Mutating a minibinder against a Bacillales Nudix hydrolase domain protein

The starting design was an 86-residue helical minibinder, set against a Nudix hydrolase domain-containing protein from Bacillales. Nothing was measured in a lab, so all structures and outcomes here are computed predictions.

Target: MKTFFDNNGHQVDFSSKDEFGDAWHVLVLTCWNGRWVVTRHKVRGLEFPGGKREKGETIEEAAVREVYEETGGKVDKLLYLGQYRVHAVSGPFIKSIYFAELTELVRKDDYLETEGPVLLDKLPDHLKTDSRYSFIMRDEVIPLSIDRLRQILPDCKSYQ

Starting binder: SMPIELQVMAYLKNKGEAAEQLRQKIAKKKRQQGQFLGMSKEKVLEILESLLKDLEAAPDAGTPNMIEQRKLLKMAIAFVKEKIAQ

Structure prediction before any mutation:
């Protein structure tokens, strides 16, 4: 388990284990044809797909649904990377983190709160200070998640 | 076609509170394996059968809710076996 502070000054705990309890939010490191798939959120900027679990959904079903809704991506493989817990003023909340490989990226007419998918050959070298990216992309969560992904998939060079 | 993992979850959906609790347990068992989608039908069957053993050994195995969960899990196992035979 690792602990740090996010850009809002909240304490964050990160674990590669399923140990923080039930998550109601998901973050999905998404890949298609060896490239990262992010969304362009109209307010927050570039970020990986994610969102809140709906009633009657598992967190994994939420991951699959959010990726499709926000990018048009059809998930083929879904790997668990861990959880992070944010100690917000309103109480702690938990996000589960997945890696998704897509078989297809379907063009949609409307992406609602986003402007659709953006394909990246790599993440920027200085992601934490890159203002094109959402604040959720700019703390230790993404580097720690990629470190975990490299442990699970050591032969994958596309994920930088 | 829909991955077998999602077919199992859909098969159990809307079958009451015991079914919803079972769906969460199946998802947790898969998460402990590190992978939710992209497994073979045979691997999914192995995971479900392992969960059945866990539920049979549980201290609350005799409660009506846990009896119902094991009944639903046996039906899901049969569903996967049928998909393997196709």

The binder sat on the target with its second helix and the loop after it. From the helix, Arg23 formed a salt bridge with target Glu61 and a hydrogen bond to the backbone of target Gly56. Gln24 hydrogen-bonded to target Arg53, and Ala27 rested on target Thr58. Arg31 lay against the target's Asp18 and Tyr80, made salt bridges with Asp18 and Glu60, and hydrogen-bonded to Tyr98.

The loop ran alongside a target strand. The binder's Gly34 made a backbone-to-backbone hydrogen bond with target Tyr80, and Phe36 and Leu37 did the same with target Leu78. Among the side chains, Gln35 leaned on target Leu79, Phe36 on target Glu60 and Leu78, and Leu37 on target Val75, Lys77 and Leu78.

Each trial mutated the best design so far, called the template, and was compared with it.

Trial 1. R23Y, F36E and L37W in the binder were predicted to weaken binding greatly. No reliable pose emerged, so only the old contacts offered clues. Tyrosine could not replace the salt bridge to target Glu61, glutamate put a negative charge where a ring had lain against target Glu60, and tryptophan may have been too bulky for the leucine's spot. Any of these could have been responsible, and the starting design remained the template.

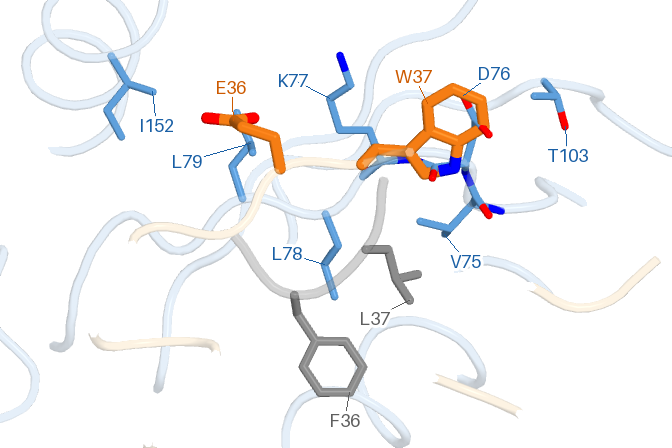
L37W and F36E, with the variant laid onto the earlier pose near target Val75 to Leu79; old side chains are gray, new ones orange and target residues blue. Here and below, any dashes link polar atoms that lie close in one sampled model; some don't hold up in repeat predictions, and the text doesn't count them.

Trial 2. Against the target, R23G, Q24F and R31Y made for a much worse predicted binder. Again the variant could not be placed with confidence. It had given up both arginines that paired with the target's Asp18, Glu60 and Glu61, along with the glutamine that bonded to target Arg53. Stripping so much polar chemistry from a helix facing acidic residues was the likely problem, and the mutations were dropped.

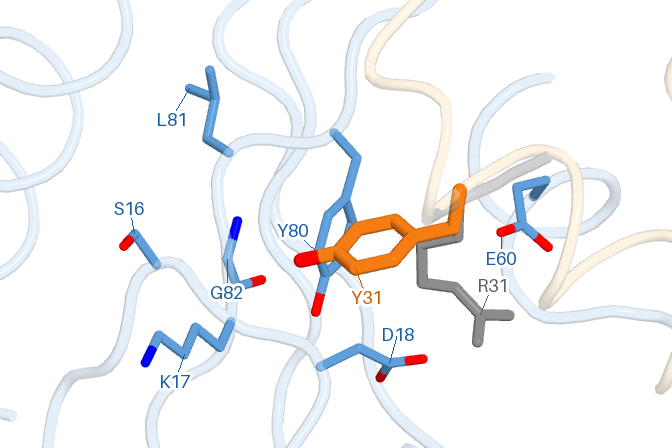
R31Y, with the variant laid onto the earlier pose near target Asp18, Glu60 and Tyr80.

Trial 3. For the Q24H, A27R, L37G variant, the computed verdict was strongly detrimental. Its pose was too uncertain to read contacts from. Glycine removed the side chain that had covered target Val75, Lys77 and Leu78, while arginine may have crowded target Thr58, where a small alanine had fitted. The histidine also replaced the partner of target Arg53. None was kept.

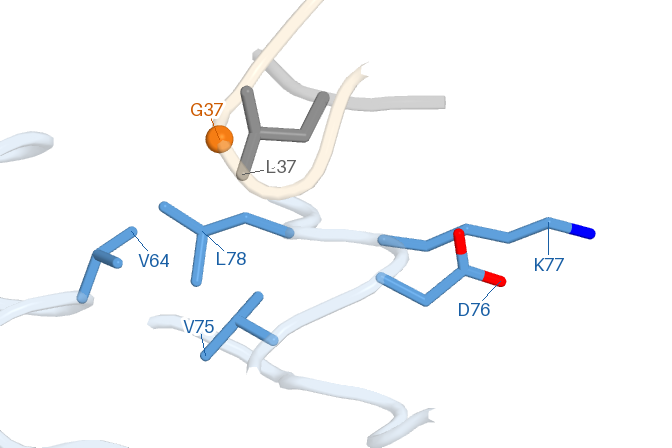
L37G, with target Val75, Lys77 and Leu78 among the residues drawn.

Trial 4. The K30M, E56S, M75E variant's predicted binding outperformed the template's. These positions lay in the binder's second, third and fourth helices, and none touched the target consistently before or after. The contacts therefore did not explain the gain, though an effect on the binder's own fold was possible. This variant became the template.

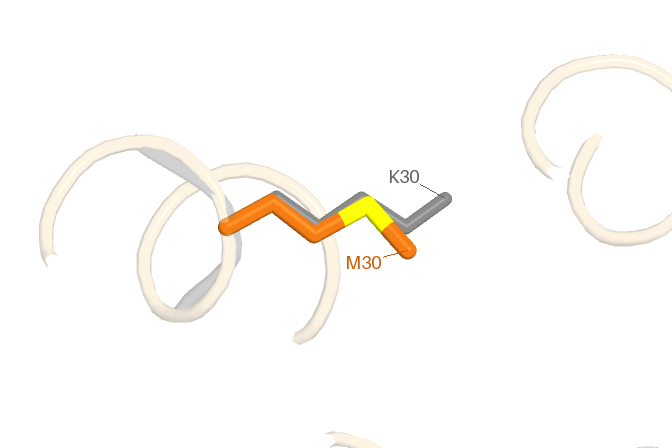
K30M, with no target residue close enough to be drawn.

Trial 5. With M9H and K28R, the modelled grip on the target was looser than before. Position 9, in the first helix, only grazed target Thr58 and Glu61 as either methionine or histidine. Lys28 had brushed target Asp18, whereas Arg28 formed a salt bridge with target Asp22. An extra ion pair was thus no guarantee of improvement, and the contacts left the loss unexplained. The template stayed.

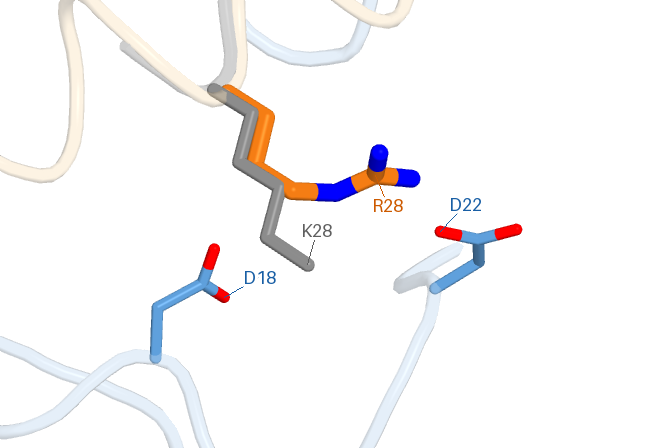
K28R beside target Asp18 and Asp22.

Trial 6. E20N, R23K, A27S and E82K in the binder were predicted to strengthen binding. Lys23 kept the arginine's links to target Gly56 and Glu61 and also settled against Thr58. Ser27 stayed on Thr58 and added a hydrogen bond to target Glu60, which alanine's methyl group could not offer. Position 20 still only skimmed target Gly56, and position 82 had no lasting contact.

Elsewhere, the binder's Met9 now lay against target Thr58 and Glu61, and Gln24 bonded to the backbone of target Glu57. A closer fit around the start of the target's helix was a plausible explanation, although no single mutation could be credited. All four were carried forward.

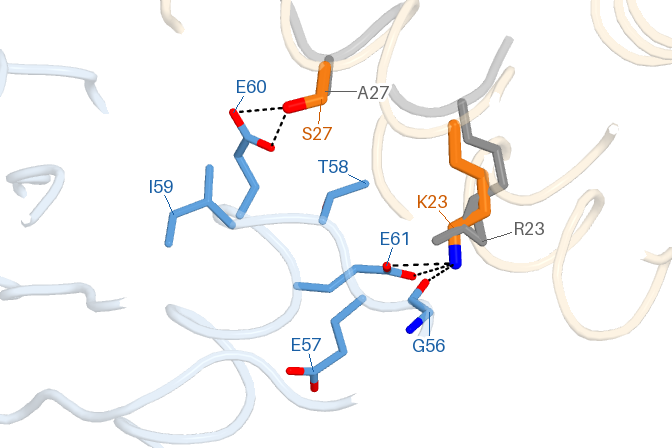
R23K and A27S against the target stretch from Gly56 to Glu61.

Trial 7. Against the target, A19G, K43R and K53A made for a better predicted binder. Position 19 was in the binder's second helix and the other two in its third. Neither the old nor the new residues held a contact with the target, so the interface supplied no reason for the result. The three joined the template.

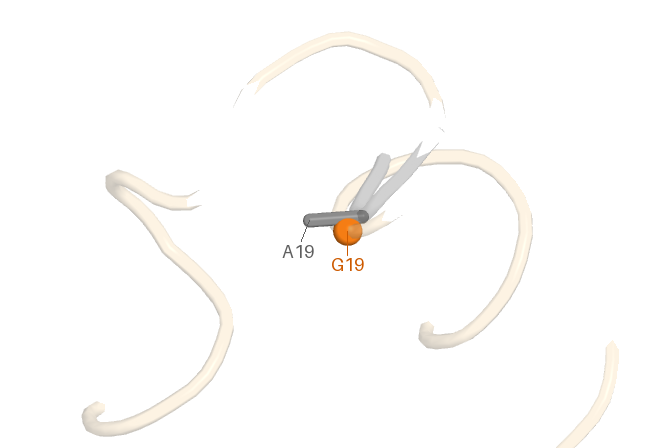
A19G, which has no target residue near enough to show.

Trial 8. The verdict on L6I, R31H, Q35V and F36H was a large predicted loss. His31 hydrogen-bonded to target Asp18, Glu60 and Tyr98, but the arginine's two salt bridges were gone. Val35 lost touch with target Leu79. His36 gave up the phenylalanine's packing and its backbone bond to target Leu78, and merely brushed Tyr80.

The binder shifted, and Gly34 lost its bond to target Tyr80. Near the binder's N-terminus, Ile6 added target Glu60 to its contact with Val64, and Pro3 reached target Val75 and Asp76. These gains apparently could not make up for a loosened loop and a missing charge, and the variant was set aside.

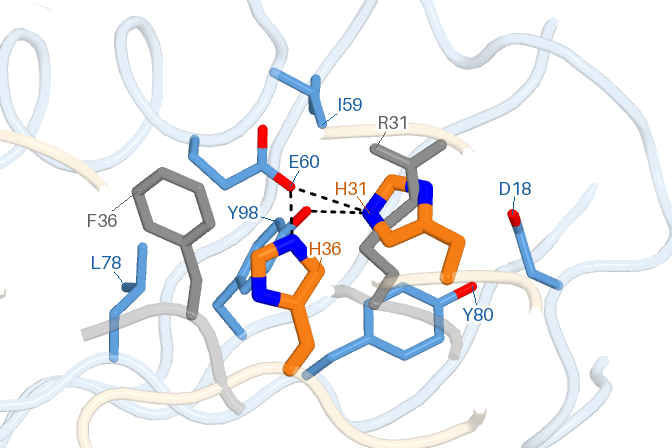
R31H and F36H among target Asp18, Glu60, Leu78, Tyr80 and Tyr98.

Trial 9. The L45A, L48F variant's computed binding surpassed the template's. Both positions were in the third helix, with no stable target contact in either form. The one addition was that the binder's Arg31 now also lay against target Ile59. Trading one leucine for a smaller residue and another for a larger one may have adjusted how the helices packed, but that was only an inference. The pair was retained.

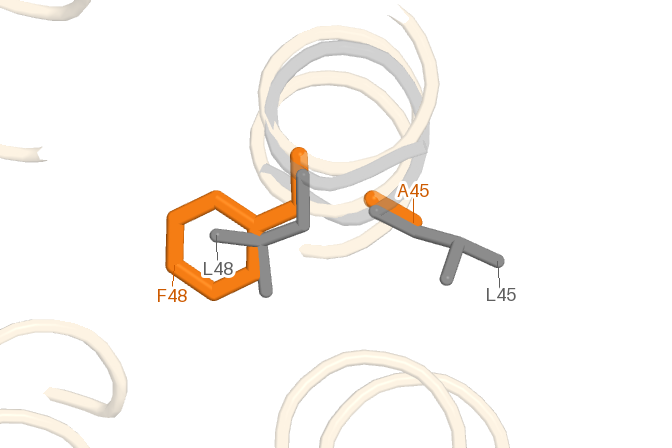
L45A and L48F, with no target residue within drawing range.

Trial 10. With K28H, R31K and L37K, the predicted grip was far looser than before. Position 28 still just grazed target Asp18. Lys31 kept the packing and the salt bridge to target Glu60 but lost the one to Asp18, perhaps because a single amine spans two acids less easily than arginine's broad guanidinium group.

Lys37 left the strand and only brushed target Ile152 and Leu153. The pose moved, and the binder's Gly34, Gln35 and Phe36 each lost a contact too. A lysine was probably ill suited to a largely nonpolar spot beside the target's own Lys77. The template was unchanged.

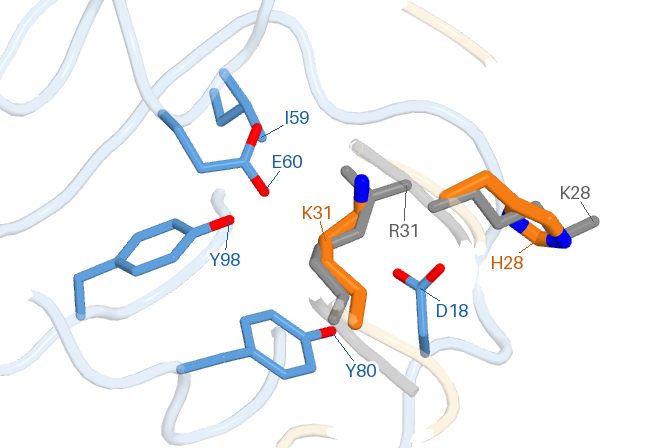
R31K and K28H near target Asp18, Ile59, Glu60, Tyr80 and Tyr98.

Trial 11. E5N and A10E in the binder were predicted to strengthen binding. Together they moved a negative charge along the first helix without changing the net charge. Neither position engaged the target steadily before or after, so the contacts gave no explanation. This variant took over as the template.

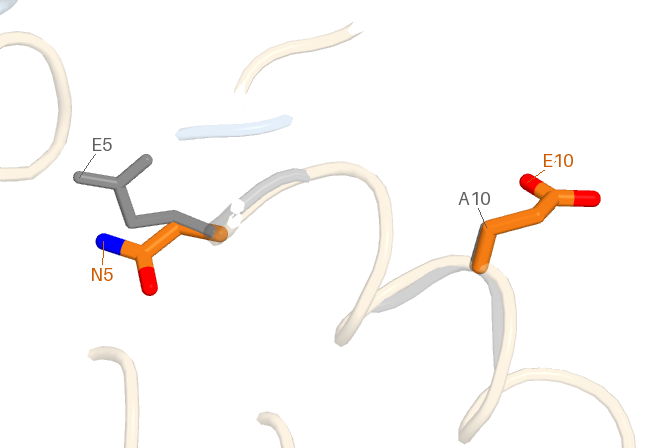
E5N and A10E, with no target residue close enough to appear.

Trial 12. Against the target, Q35E and L37K made for a far worse binder in the prediction. Glu35 no longer rested on target Leu79, and Lys37 again abandoned the strand, only grazing target Ile152. The binder shifted, and the backbone bonds from Gly34, Phe36 and Leu37 all disappeared. The resemblance to trial 10 pointed to L37K as a cause, though it was never tried alone. Both mutations were discarded.

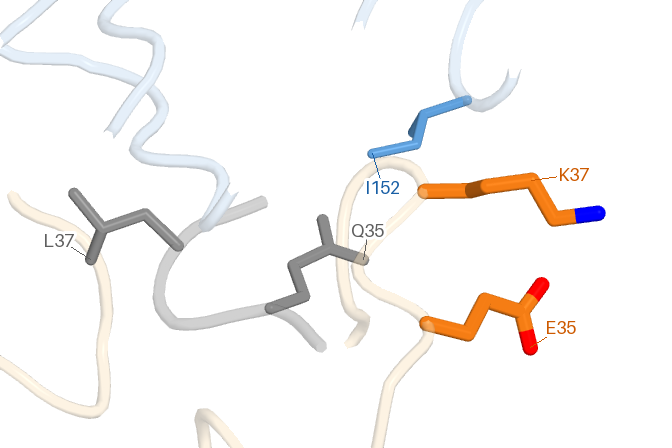
L37K and Q35E near target Ile152, with the old binder laid onto the new pose.

Trial 13. The Q24L, F36I variant was computed to be strongly detrimental. Leu24 could not make the glutamine's hydrogen bond to the backbone of target Glu57, and it left Thr58 to barely reach target Arg53. Ile36 kept the phenylalanine's contacts and added target Tyr80 and Tyr98, yet its neighbor Leu37 came off target Val75, and the binder's Met9 came off target Glu61. The lost polar anchor, a poorer fit of the branched isoleucine, or both could have explained the drop. Neither mutation was adopted.

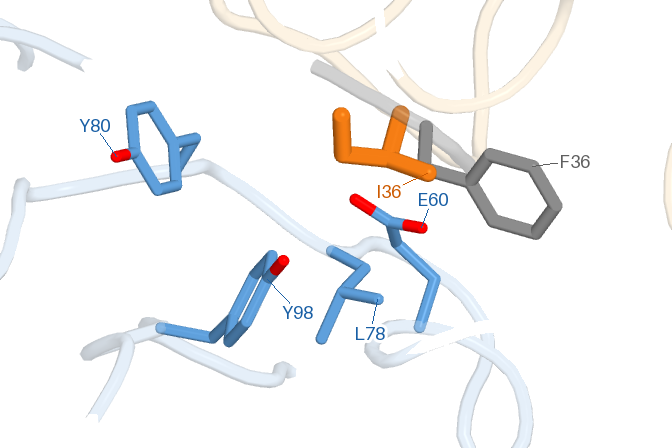
F36I among target Glu60, Leu78, Tyr80 and Tyr98.

Trial 14. The K23T, Q35W, F36L variant's predicted binding fell far short of the template's. Thr23, short and uncharged, lost the bonds to target Gly56 and Glu61. The binder's Lys13 picked up a salt bridge with Glu61, but Met9 lost its packing and Gln24 its backbone partner.

In the loop, Trp35 spread over target Lys77, Leu78, Leu79 and Leu153. Leu36 kept the backbone bond but traded packing on target Leu78 for Tyr80 and Tyr98. The broader loop contact seemingly did not compensate for what the helix had lost, and the template stood.

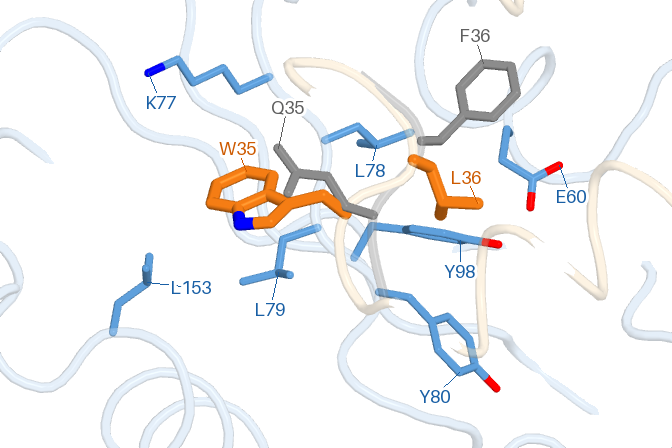
Q35W and F36L beside target Lys77 to Tyr80, Glu60, Tyr98 and Leu153.

Trial 15. With L6Q and R31I, the expected grip was much looser than before. Position 6 had only marginal contact either way, near target Val64. Ile31 still lay against target Asp18 and Tyr80 but lost Ile59 and both salt bridges, while a new bridge formed between the binder's Lys28 and target Asp22. Leaving Asp18 and Glu60 without their positive partner was the likeliest cause. The variant was not kept.

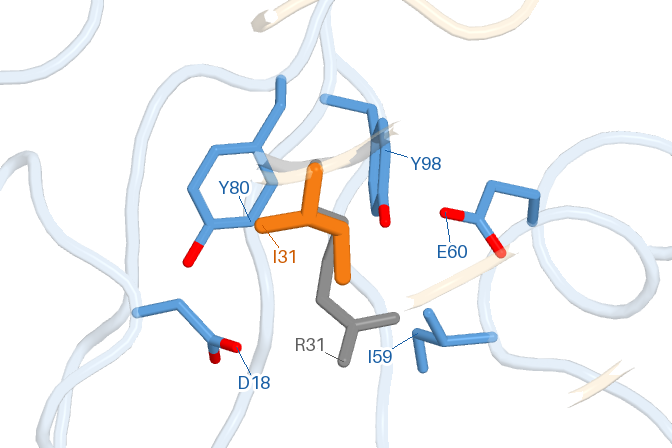
R31I facing target Asp18, Ile59, Glu60, Tyr80 and Tyr98.

Trial 16. R31K, G34L and F36W in the binder were predicted to weaken binding sharply. Lys31 made only glancing contacts, with neither salt bridge. Leu34 lost the backbone bond to target Tyr80, possibly because the loop needed a conformation that glycine adopts more easily. Trp36 lay on target Lys77, Leu78 and Leu79 but lost Glu60 and its backbone bond to Leu78, and the binder's Leu37 slipped off target Val75. These mutations were dropped as well.

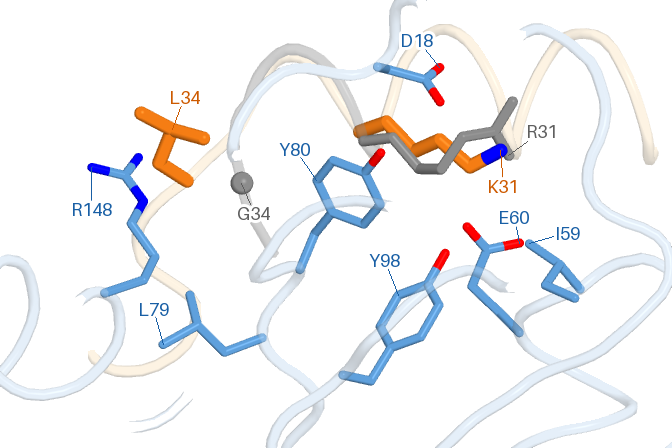
R31K and G34L near target Asp18, Glu60, Leu79, Tyr80 and Arg148.

The best design overall came from trial 11 and held the mutations from trials 4, 6, 7, 9 and 11. It was predicted to bind far better than the start, with a confidently modelled interface.

Final binder: SMPINLQVMEYLKNKGEAGNQLKQKISKKMRQQGQFLGMSKERVAEIFESLLADLSAAPDAGTPNMIEQRKLLKEAIAFVKKKIAQ

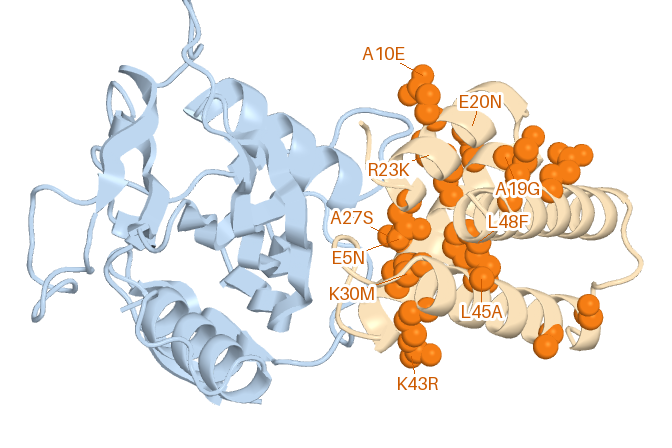
The whole final complex, with the target pale blue, the binder pale orange and the side chains that differ from the start as orange spheres.

For this target, the predictions favor a polar, positively charged helix face over the acidic patch. That means arginine at binder position 31 to span target Asp18 and Glu60, and a long cation at 23, lysine in the best design, to reach target Glu61 and the Gly56 backbone. They also favor glutamine at 24 for the target's Glu57 backbone and a small residue such as serine at 27 for its Thr58 and Glu60, with the binder's Met9 packing alongside.

In the loop, they favor keeping Gly34, Gln35, Phe36 and Leu37, which pair backbones with target Leu78 and Tyr80 and cover the neighboring strand surface. Every variant that altered this loop or Arg31 fared far worse in the models, although each carried several mutations. On that evidence, avoid charges in the loop, bulk at 34, shorter or neutral residues at 23 and 31, and trading these anchors for extra contacts elsewhere. Most of the retained mutations lay outside the interface, so the rest of the binder is also worth varying.